# Editing a nanobody against a HicB-like antitoxin

The surface covered by our nanobody had two parts: a set of strands with exposed aromatic side chains, and a helical region where methionines lay among acidic residues. Loops bordered the patch. It belonged to a protein from Lactobacillales containing a HicB-like antitoxin domain. Every structure and outcome here came from computational prediction, and nothing was measured at the bench.

The target sequence: MSDKLIAYPAIFRPLHNEHDTYIIKFPDLPNTFTEGYGLNDAYVMASDVLAEMNYDNKELPEPSTPNTIALDDDEFIVVITANLSAKKRELQKFVRKNVTVPADLAQRAQAQGLNFSQTLSEALEEKLGV

The starting nanobody: QVQLQESGGGLVQPGSSLRLSCAASGFKFFRYGMHWVRQAPGKGPEWVSSIFGMGVYINYATSVKGRFSISRDNPSKTLYLQMNSLRPEDSAVYYCARSKFKTFEGGLDGIAYRGQGTQVTVSS

In silico complex, binder last:
């Protein structure tokens, strides 16, 4: 299963303060915004918040074309990418469960290089309708 | 380990002011939104106010807007609530709380951690 990758334009607004603060907003994603301190930090925070606020969203709007976005003075556009599947894995809690599996199936699964934990998780997701 | 310790509560008369403080440790304080939540005896928790990052995003519950002022001092990792014109209905245990994520999210749903609380009692 391939990771879900997204890209959205973000508006960066420098505050010109002593902390070199940038406000970062996503016009297509109104609840997705953050701050960065210095431009490099702002790029990292933009990608982090894009993933963090949207990793569990099944439907995302179509990204706007950057040149159609209205900007105030000093603002600029950066297209930000995020890996939603990686963020979802990072934020999920895991518990240890001891299970018994038929020996023949376990041997065949190992021979094929299947990940037992991932296989169980996918099966549970299917059974639970998620 | 996230640690939050509230202080500054007390018994005061209606119309008085109090300033609550919250000392934070165990996380990068400046990265997270911080909140005040209160709970009166026999009632559910009530969101009071939130402040994010360098203080650009601030929100208040309508019941306290204009009377309460939230602020933070990031170098000292301290959150504040200035409470003016206190009323008996403001009596509650006040909790300092941290956001679940590194974005601004007001209300109870965005909160992951809270401290032990400080009692505020407003009565004649």
């Amino acid at each position: 299963m391939s990771d879900k990758l997204i890209a959205y334009p973000a508006i960066f607004r420098p505050l010109h303060n002593e902390h070199d603060t940038y406000i970062i907003k996503f016009p297509d994603l109104p609840n997705t915004f953050t701050e960065g301190y210095g431009l490099n930090d702002a790029y990292v925070m933009a990608s982090d918040v894009l993933a963090e606020m949207n990793y569990d969203n099944k439907e995302l709007p179509e990204p706007s074309t950057p040149n159609t976005i209205a900007l105030d003075d000093d603002e600029f556009i950066v297209v930000i990418t995020a890996n939603l599947s990686a963020k979802k894995r990072e934020l999920q809690k895991f518990v240890r469960k001891n299970v018994t599996v038929p020996a023949d199936l376990a041997q065949r699964a190992q021979a094929q290089g299947l990940n037992f934990s991932q296989t169980l998780s996918e099966a549970l997701e299917e059974k639970l309708g998620v | 380990q996230v640690q939050l310790q509230e202080s500054g509560g007390g018994l005061v008369q209606p119309g008085s002011s109090l300033r609550l403080s919250c000392a934070a440790s165990g996380f990068k304080f400046f990265r997270y939104g911080m909140h005040w939540v209160r709970q009166a005896p026999g009632k559910g928790p009530e969101w009071v106010s939130s402040i994010f990052g360098m203080g650009v995003y601030i929100n208040y519950a309508t019941s306290v807007k204009g009377r309460f002022s939230i602020s933070r001092d990031n170098p000292s990792k301290t959150l504040y609530l200035q409470m003016n014109s206190l009323r008996p209905e403001d009596s509650a245990v006040y909790y300092c709380a941290r956001s679940k994520f590194k974005t601004f999210e007001g209300g109870l749903d965005g909160i992951a951690y809270r401290g032990q609380g400080t009692q505020v009692t407003v009565s004649s």

Residues were numbered sequentially along each chain, without an antibody scheme. The binder's CDR1 lay by target Y37, D41 and M45, CDR2 covered the strands and a neighbouring loop, and CDR3 spanned strand and helix. Each trial edited the best design so far, called the parent.

## Trial 1: G53K

We began in CDR2, where lysine replaced a glycine that only grazed target E35 and Y37. Predicted affinity fell sharply, and the parent was kept. The edited binder could not be placed reliably. A positive charge near E35 might have seemed attractive, but there was probably too little room for it.

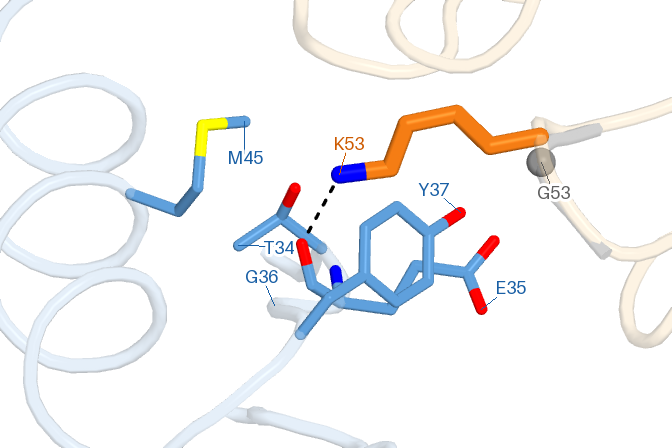
G53K near target E35, Y37 and M45, with the old residue in gray, the new one in orange and the target's residues in blue. Only one of the repeated predictions is pictured each time, with dashes for its possible hydrogen bonds; only those that persist from model to model count as bonds in the text.

## Trial 2: M54Y and E105N

In CDR2, M54 rested against target H19 and Y37, and its backbone hydrogen-bonded to E35. In CDR3, E105 had no lasting contact. Changing them to tyrosine and asparagine brought a predicted gain, and this design became the parent.

Y54 kept both packing partners but lost the backbone bond, while N105 found no steady partner. A ring may have suited those aromatic neighbours, or removing a negative charge may have helped near an acidic surface. The trial could not separate the two.

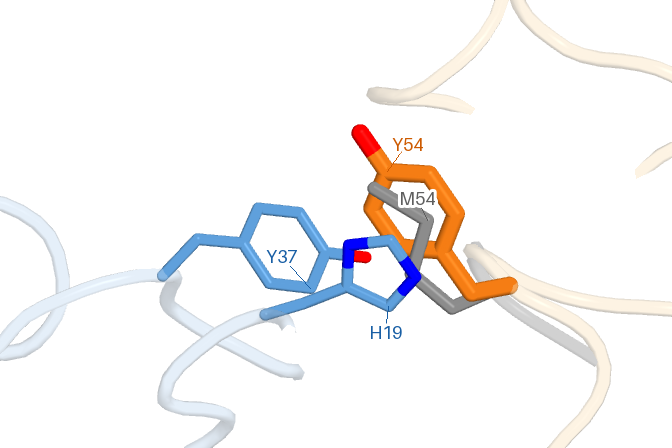
M54Y beside target H19 and Y37, with the old binder laid onto the new pose.

## Trial 3: T103L

Leucine replaced a CDR3 threonine that hydrogen-bonded to the backbone of target F33 and leaned on M53. The result was a large predicted loss, so threonine stayed. No dependable pose emerged. Leucine lacked the hydroxyl and was also bulkier, so it may have crowded the space between the target's strand and helix.

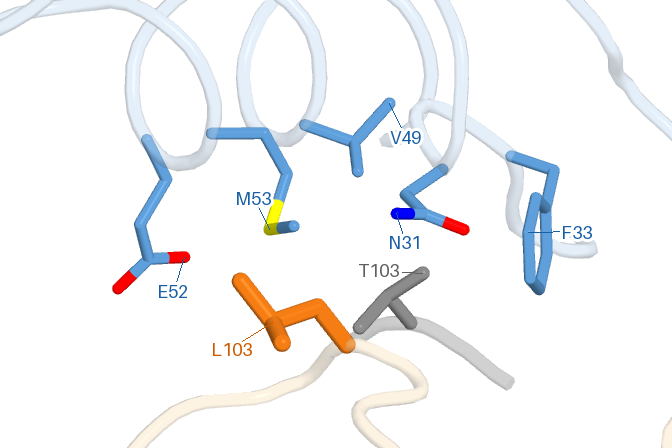
T103L among target F33, V49, E52 and M53.

## Trial 4: Y54N and F104T

Two binder rings gave way to small polar side chains: Y54, which touched target H19 and Y37, and F104, which touched target F33. Predicted affinity fell steeply, and neither edit was kept. The binder's placement became uncertain. Lost packing surface was a plausible cause, though either edit could have been responsible.

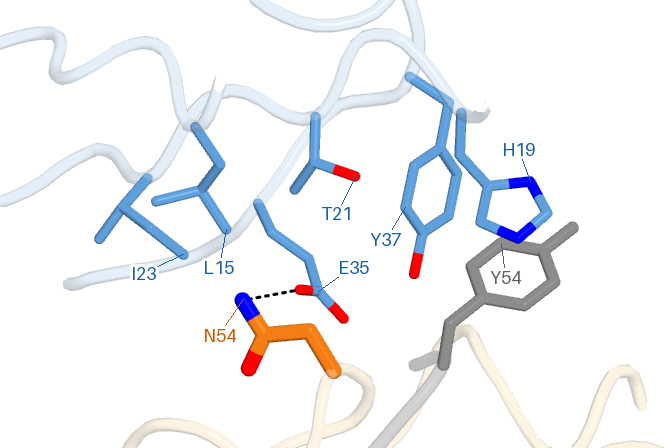
Y54N near target H19, E35 and Y37.

## Trial 5: K102G

K102 in CDR3 formed a salt bridge with target D48, lay against M45, and hydrogen-bonded through its backbone to T34 and E52. Substituting glycine produced a large predicted loss, leaving the parent in place. There was no trustworthy pose to inspect. Removing the side chain presumably sacrificed both charge pairing and packing, and may have loosened the loop.

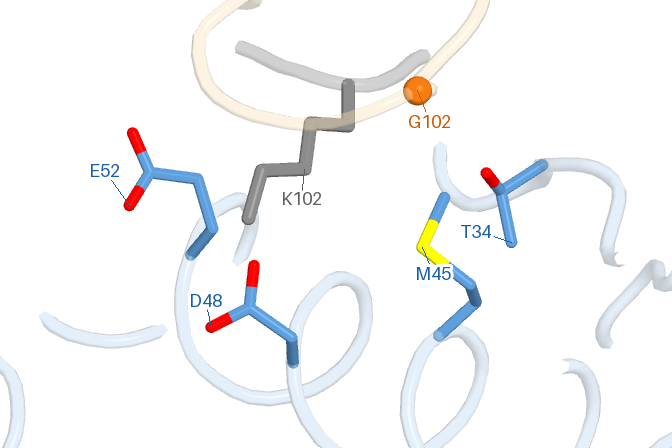
K102G with target T34, M45, D48 and E52.

## Trial 6: T103A and F104M

Alanine replaced T103, which bonded to the backbone of target F33 and touched M53. Next door, methionine replaced F104, which lay against target F33. Predicted affinity rose, and both edits were carried forward.

A103 gave up the hydrogen bond but still touched M53. M104 reached along target F33, T34 and E35 and made a backbone-to-backbone bond with F33, while binder F52 eased away from E35. A small residue beside a flexible one may have let the loop settle against the strand, though neither edit could be credited alone.

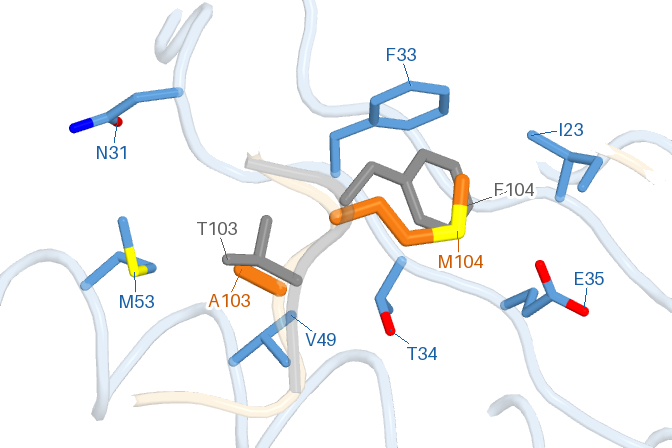
T103A and F104M beside target F33, T34, E35 and M53.

## Trial 7: R31Y

Over in CDR1, tyrosine replaced an arginine that formed a salt bridge with target D41 and rested on M45. A large predicted loss followed, and the edit was dropped. The complex could not be modelled with confidence. Tyrosine offered packing surface but no positive charge, which suggested that the pairing with D41 mattered.

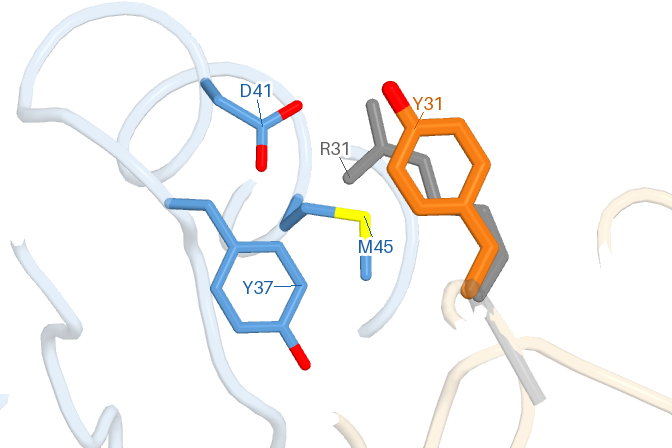
R31Y near target Y37, D41 and M45.

## Trial 8: Y57E and F101Y

Y57 in CDR2, which covered target I23 and F33, became glutamate. F101 in CDR3, against target E52 and M53, became tyrosine. Together they lowered predicted affinity, and the parent stood.

Y101 retained both contacts, whereas E57 held on to nothing. Trading a ring for a charge beside hydrophobic residues seemed the likelier cost, although the added hydroxyl at 101 was not tested separately.

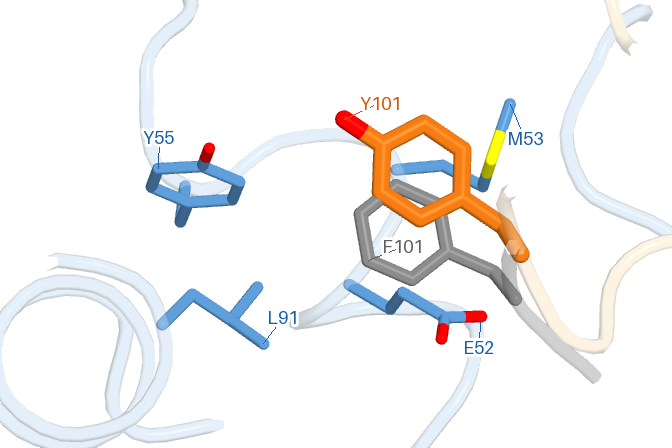
F101Y among target E52, M53, Y55 and L91.

## Trial 9: K102Y

Tyrosine took the place of the CDR3 lysine that paired with target D48, touched M45 and made backbone bonds to T34 and E52. This gave a predicted loss, and lysine was retained.

Y102 kept T34 and M45 but lost the salt bridge and the bond to E52. Binder Y57 gained a hydrogen bond to target K25, while binder R31 and F101 lost their packing against target M45 and M53, respectively. The ring apparently replaced only part of what lysine supplied.

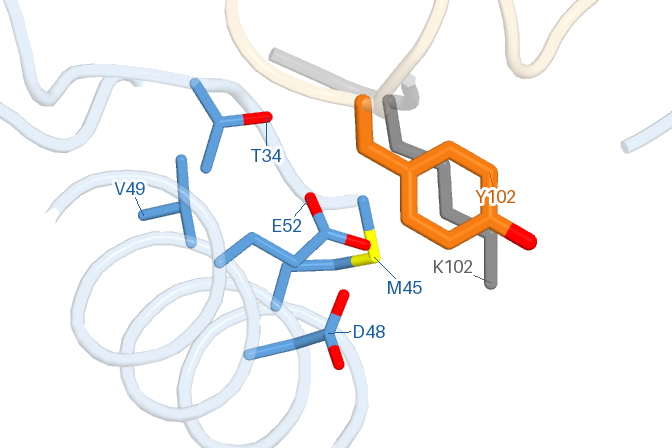
K102Y with target T34, M45, D48 and E52.

## Trial 10: G110A

This edit added a methyl group to a CDR3 glycine that had no regular contact with the target. Predicted affinity rose, giving us a new parent. A110 made no steady contact either, so the contacts did not explain the gain. Alanine may have restrained the loop in a useful shape.

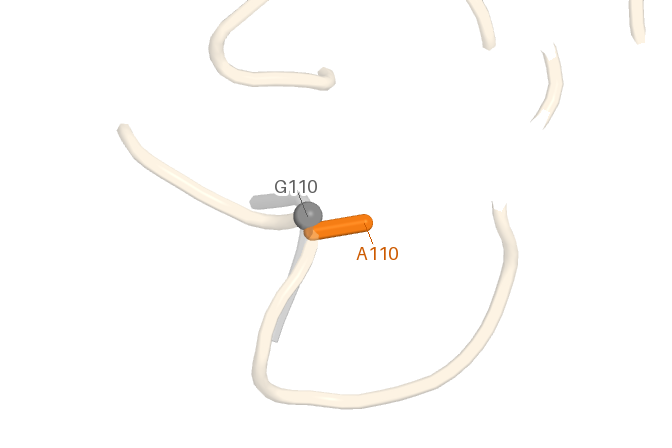
G110A, with no target residue close enough to be drawn.

## Trial 11: V56I and M104T

V56 in CDR2, touching target L15, became isoleucine. M104 in CDR3, which lay along target F33, T34 and E35 and bonded to the F33 backbone, became threonine. The predicted loss was large, and both edits were discarded.

I56 still touched L15. T104 kept the backbone bond and even added a side-chain bond to the F33 backbone, but no longer reached E35. Methionine's length may have been worth more than that extra bond, or the larger isoleucine may have fitted poorly.

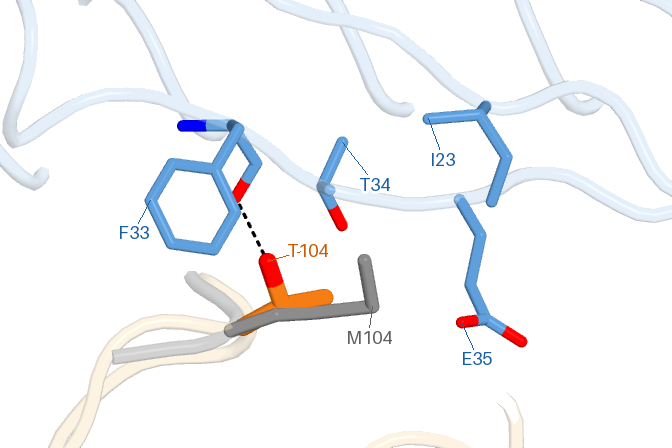
M104T beside target I23, F33, T34 and E35.

## Trial 12: G53H and Y57K

Both edits lay in CDR2. Histidine replaced G53, which skimmed target E35 and Y37, and lysine replaced Y57, which in this parent touched target I23. Predicted affinity fell far below that of the parent, which was kept.

H53 packed against E35 and Y37, and K57 contacted target F33 instead of I23. Accommodating histidine may have strained the loop despite the added contact, and losing the ring at 57 could also have contributed.

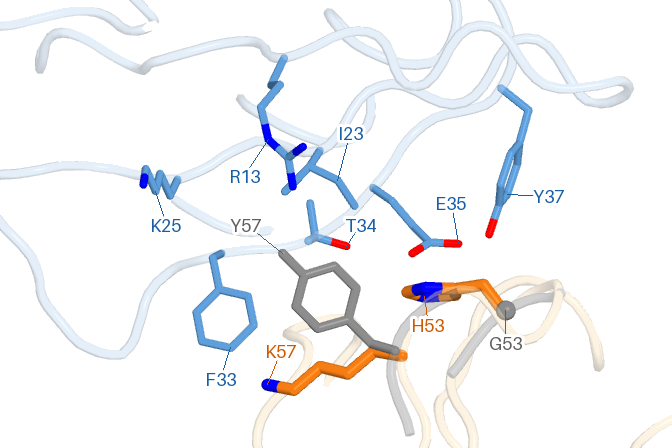
G53H and Y57K near target I23, F33, E35 and Y37.

## Trial 13: K102F and A103S

Phenylalanine replaced K102, the partner of target D48, M45, T34 and E52. Serine replaced A103, which touched target M53 and in this parent made a backbone bond to E52. The pair brought a predicted loss and was set aside.

F102 kept its backbone bonds and lay against M45 and D48, but without a salt bridge. S103 preserved alanine's contacts. Binder G53 gained a backbone bond to target E35, and binder R31 lost touch with M45. The missing charge was the likelier explanation, though serine's effect was not isolated.

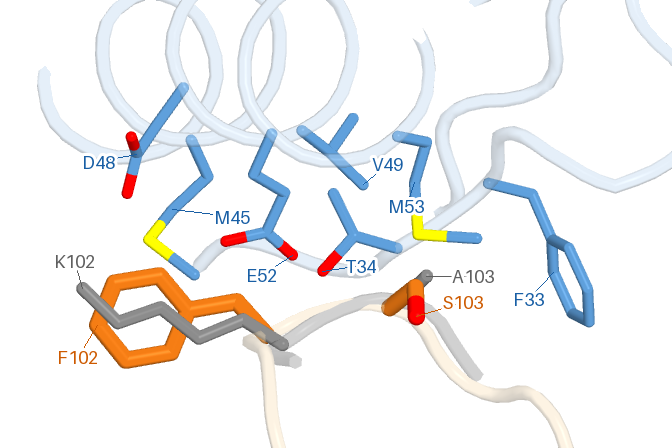
K102F and A103S among target T34, M45, D48, E52 and M53.

## Trial 14: G53P

Here proline replaced the CDR2 glycine lying just within reach of target E35 and Y37. Predicted affinity fell a long way, so glycine remained. No reliable pose was found. Taken with lysine and histidine, proline suggested that this position needed glycine's small size or its backbone freedom.

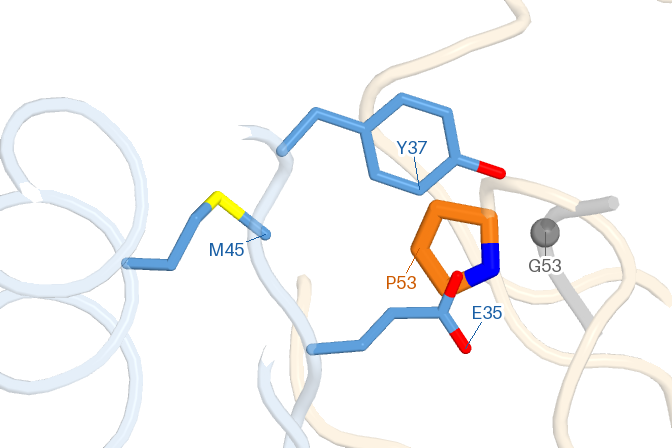
G53P near target E35, Y37 and M45.

## Trial 15: R31M and V56L

Binder R31, paired with target D41 and resting on M45, became methionine. Binder V56, against target L15, became leucine. We saw a large predicted loss, and the parent carried on unchanged.

The pose was too uncertain for contacts to be read. Like tyrosine before it, methionine could not form the salt bridge, which offered a shared explanation. Extra bulk at 56 may also have hurt.

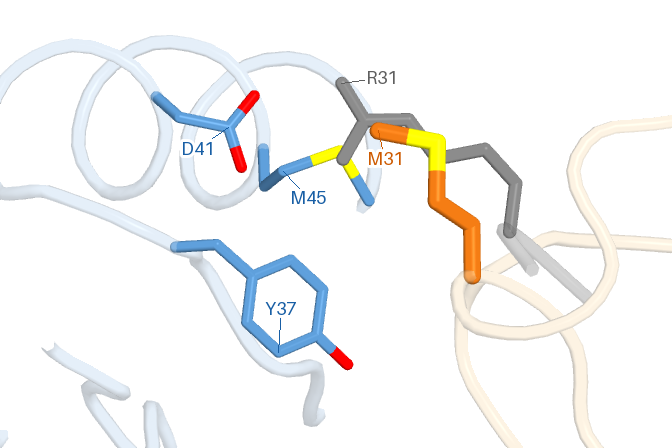
R31M beside target Y37, D41 and M45.

## Trial 16: F52M

Methionine replaced a CDR2 phenylalanine that by now only brushed target E35. Predicted affinity fell heavily, and the edit was rejected.

M52 did pack against E35, but binder R31 lost contact with target M45, and binder A103 lost its backbone bond to target E52. These changes in other loops hinted that the ring had supported the shape of the binding surface.

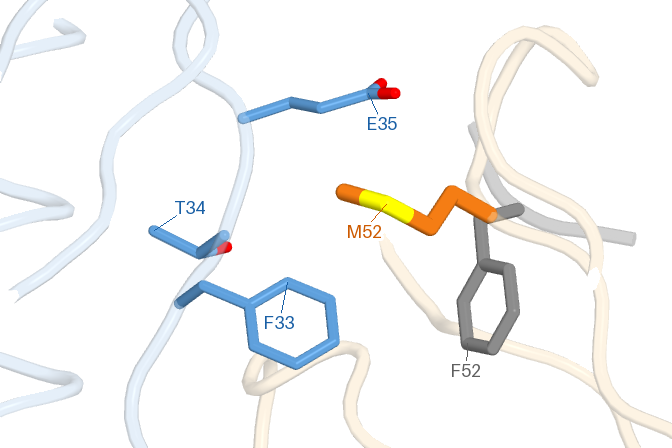
F52M next to target F33, T34 and E35.

## Trial 17: K102Y

Tyrosine was tried at 102 again, now in a parent carrying A110. The lysine still paired with target D48, touched M45 and made backbone bonds to T34 and E52. The outcome was a predicted loss, and the parent was retained.

This time Y102 kept both backbone bonds and packed against M45 and D48, while binder R31 again lost M45. Every replacement at 102 had removed the charge, pointing to the salt bridge as the likely missing piece.

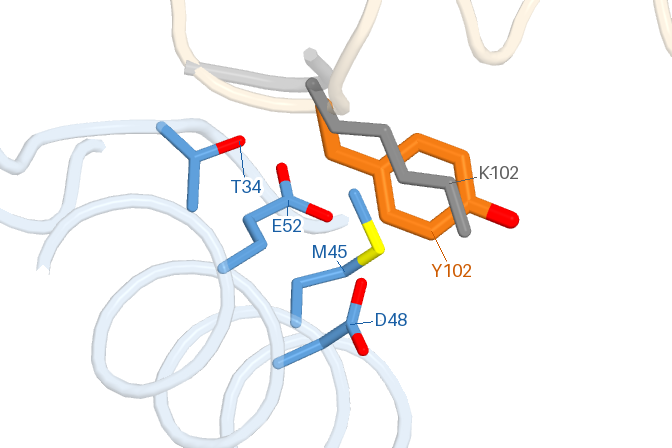
K102Y among target T34, M45, D48 and E52.

## What the predictions favored

The best design came from trial 10 and carried M54Y, T103A, F104M, E105N and G110A. It showed a large predicted gain over the start, with an interface modelled at moderate confidence. In that model, binder N105 also hydrogen-bonded to the backbone of target N31.

The final sequence: QVQLQESGGGLVQPGSSLRLSCAASGFKFFRYGMHWVRQAPGKGPEWVSSIFGYGVYINYATSVKGRFSISRDNPSKTLYLQMNSLRPEDSAVYYCARSKFKAMNGGLDAIAYRGQGTQVTVSS

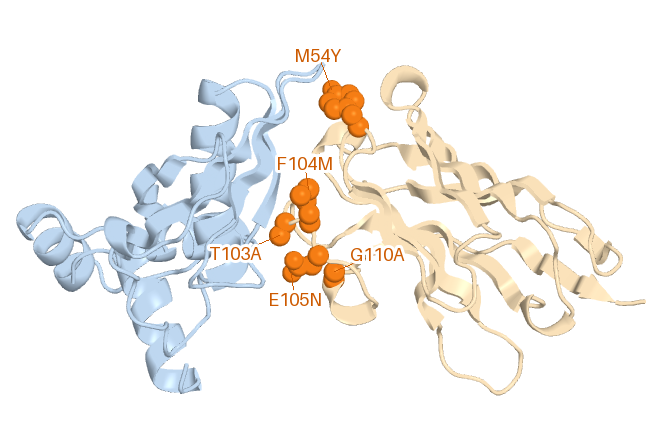
The whole final complex, with the target in pale blue, the binder in pale orange and the side chains that differ from the start as orange spheres.

Against the target's helical region, the predictions favored long, positively charged side chains. Binder R31 and K102 paired with target D41 and D48, and both lay against M45. Nearby, they favored a small residue at binder position 103 together with a flexible, hydrophobic methionine at 104, running along the target's F33 strand.

The rest of the preferred interface was largely aromatic: binder F30 and Y54 by target Y37, binder Y57 on target I23, and binder F101 on target E52 and M53. Binder F52 and G53 were worth keeping despite their faint contacts, and alanine was preferred to glycine at 110.

The predictions argued against removing either positive charge, enlarging position 53, or putting a residue as bulky as leucine at 103. With less certainty, because the edits came in pairs, they also disfavored small polar residues at 54 and 104, extra bulk at 56, and a charge at 57.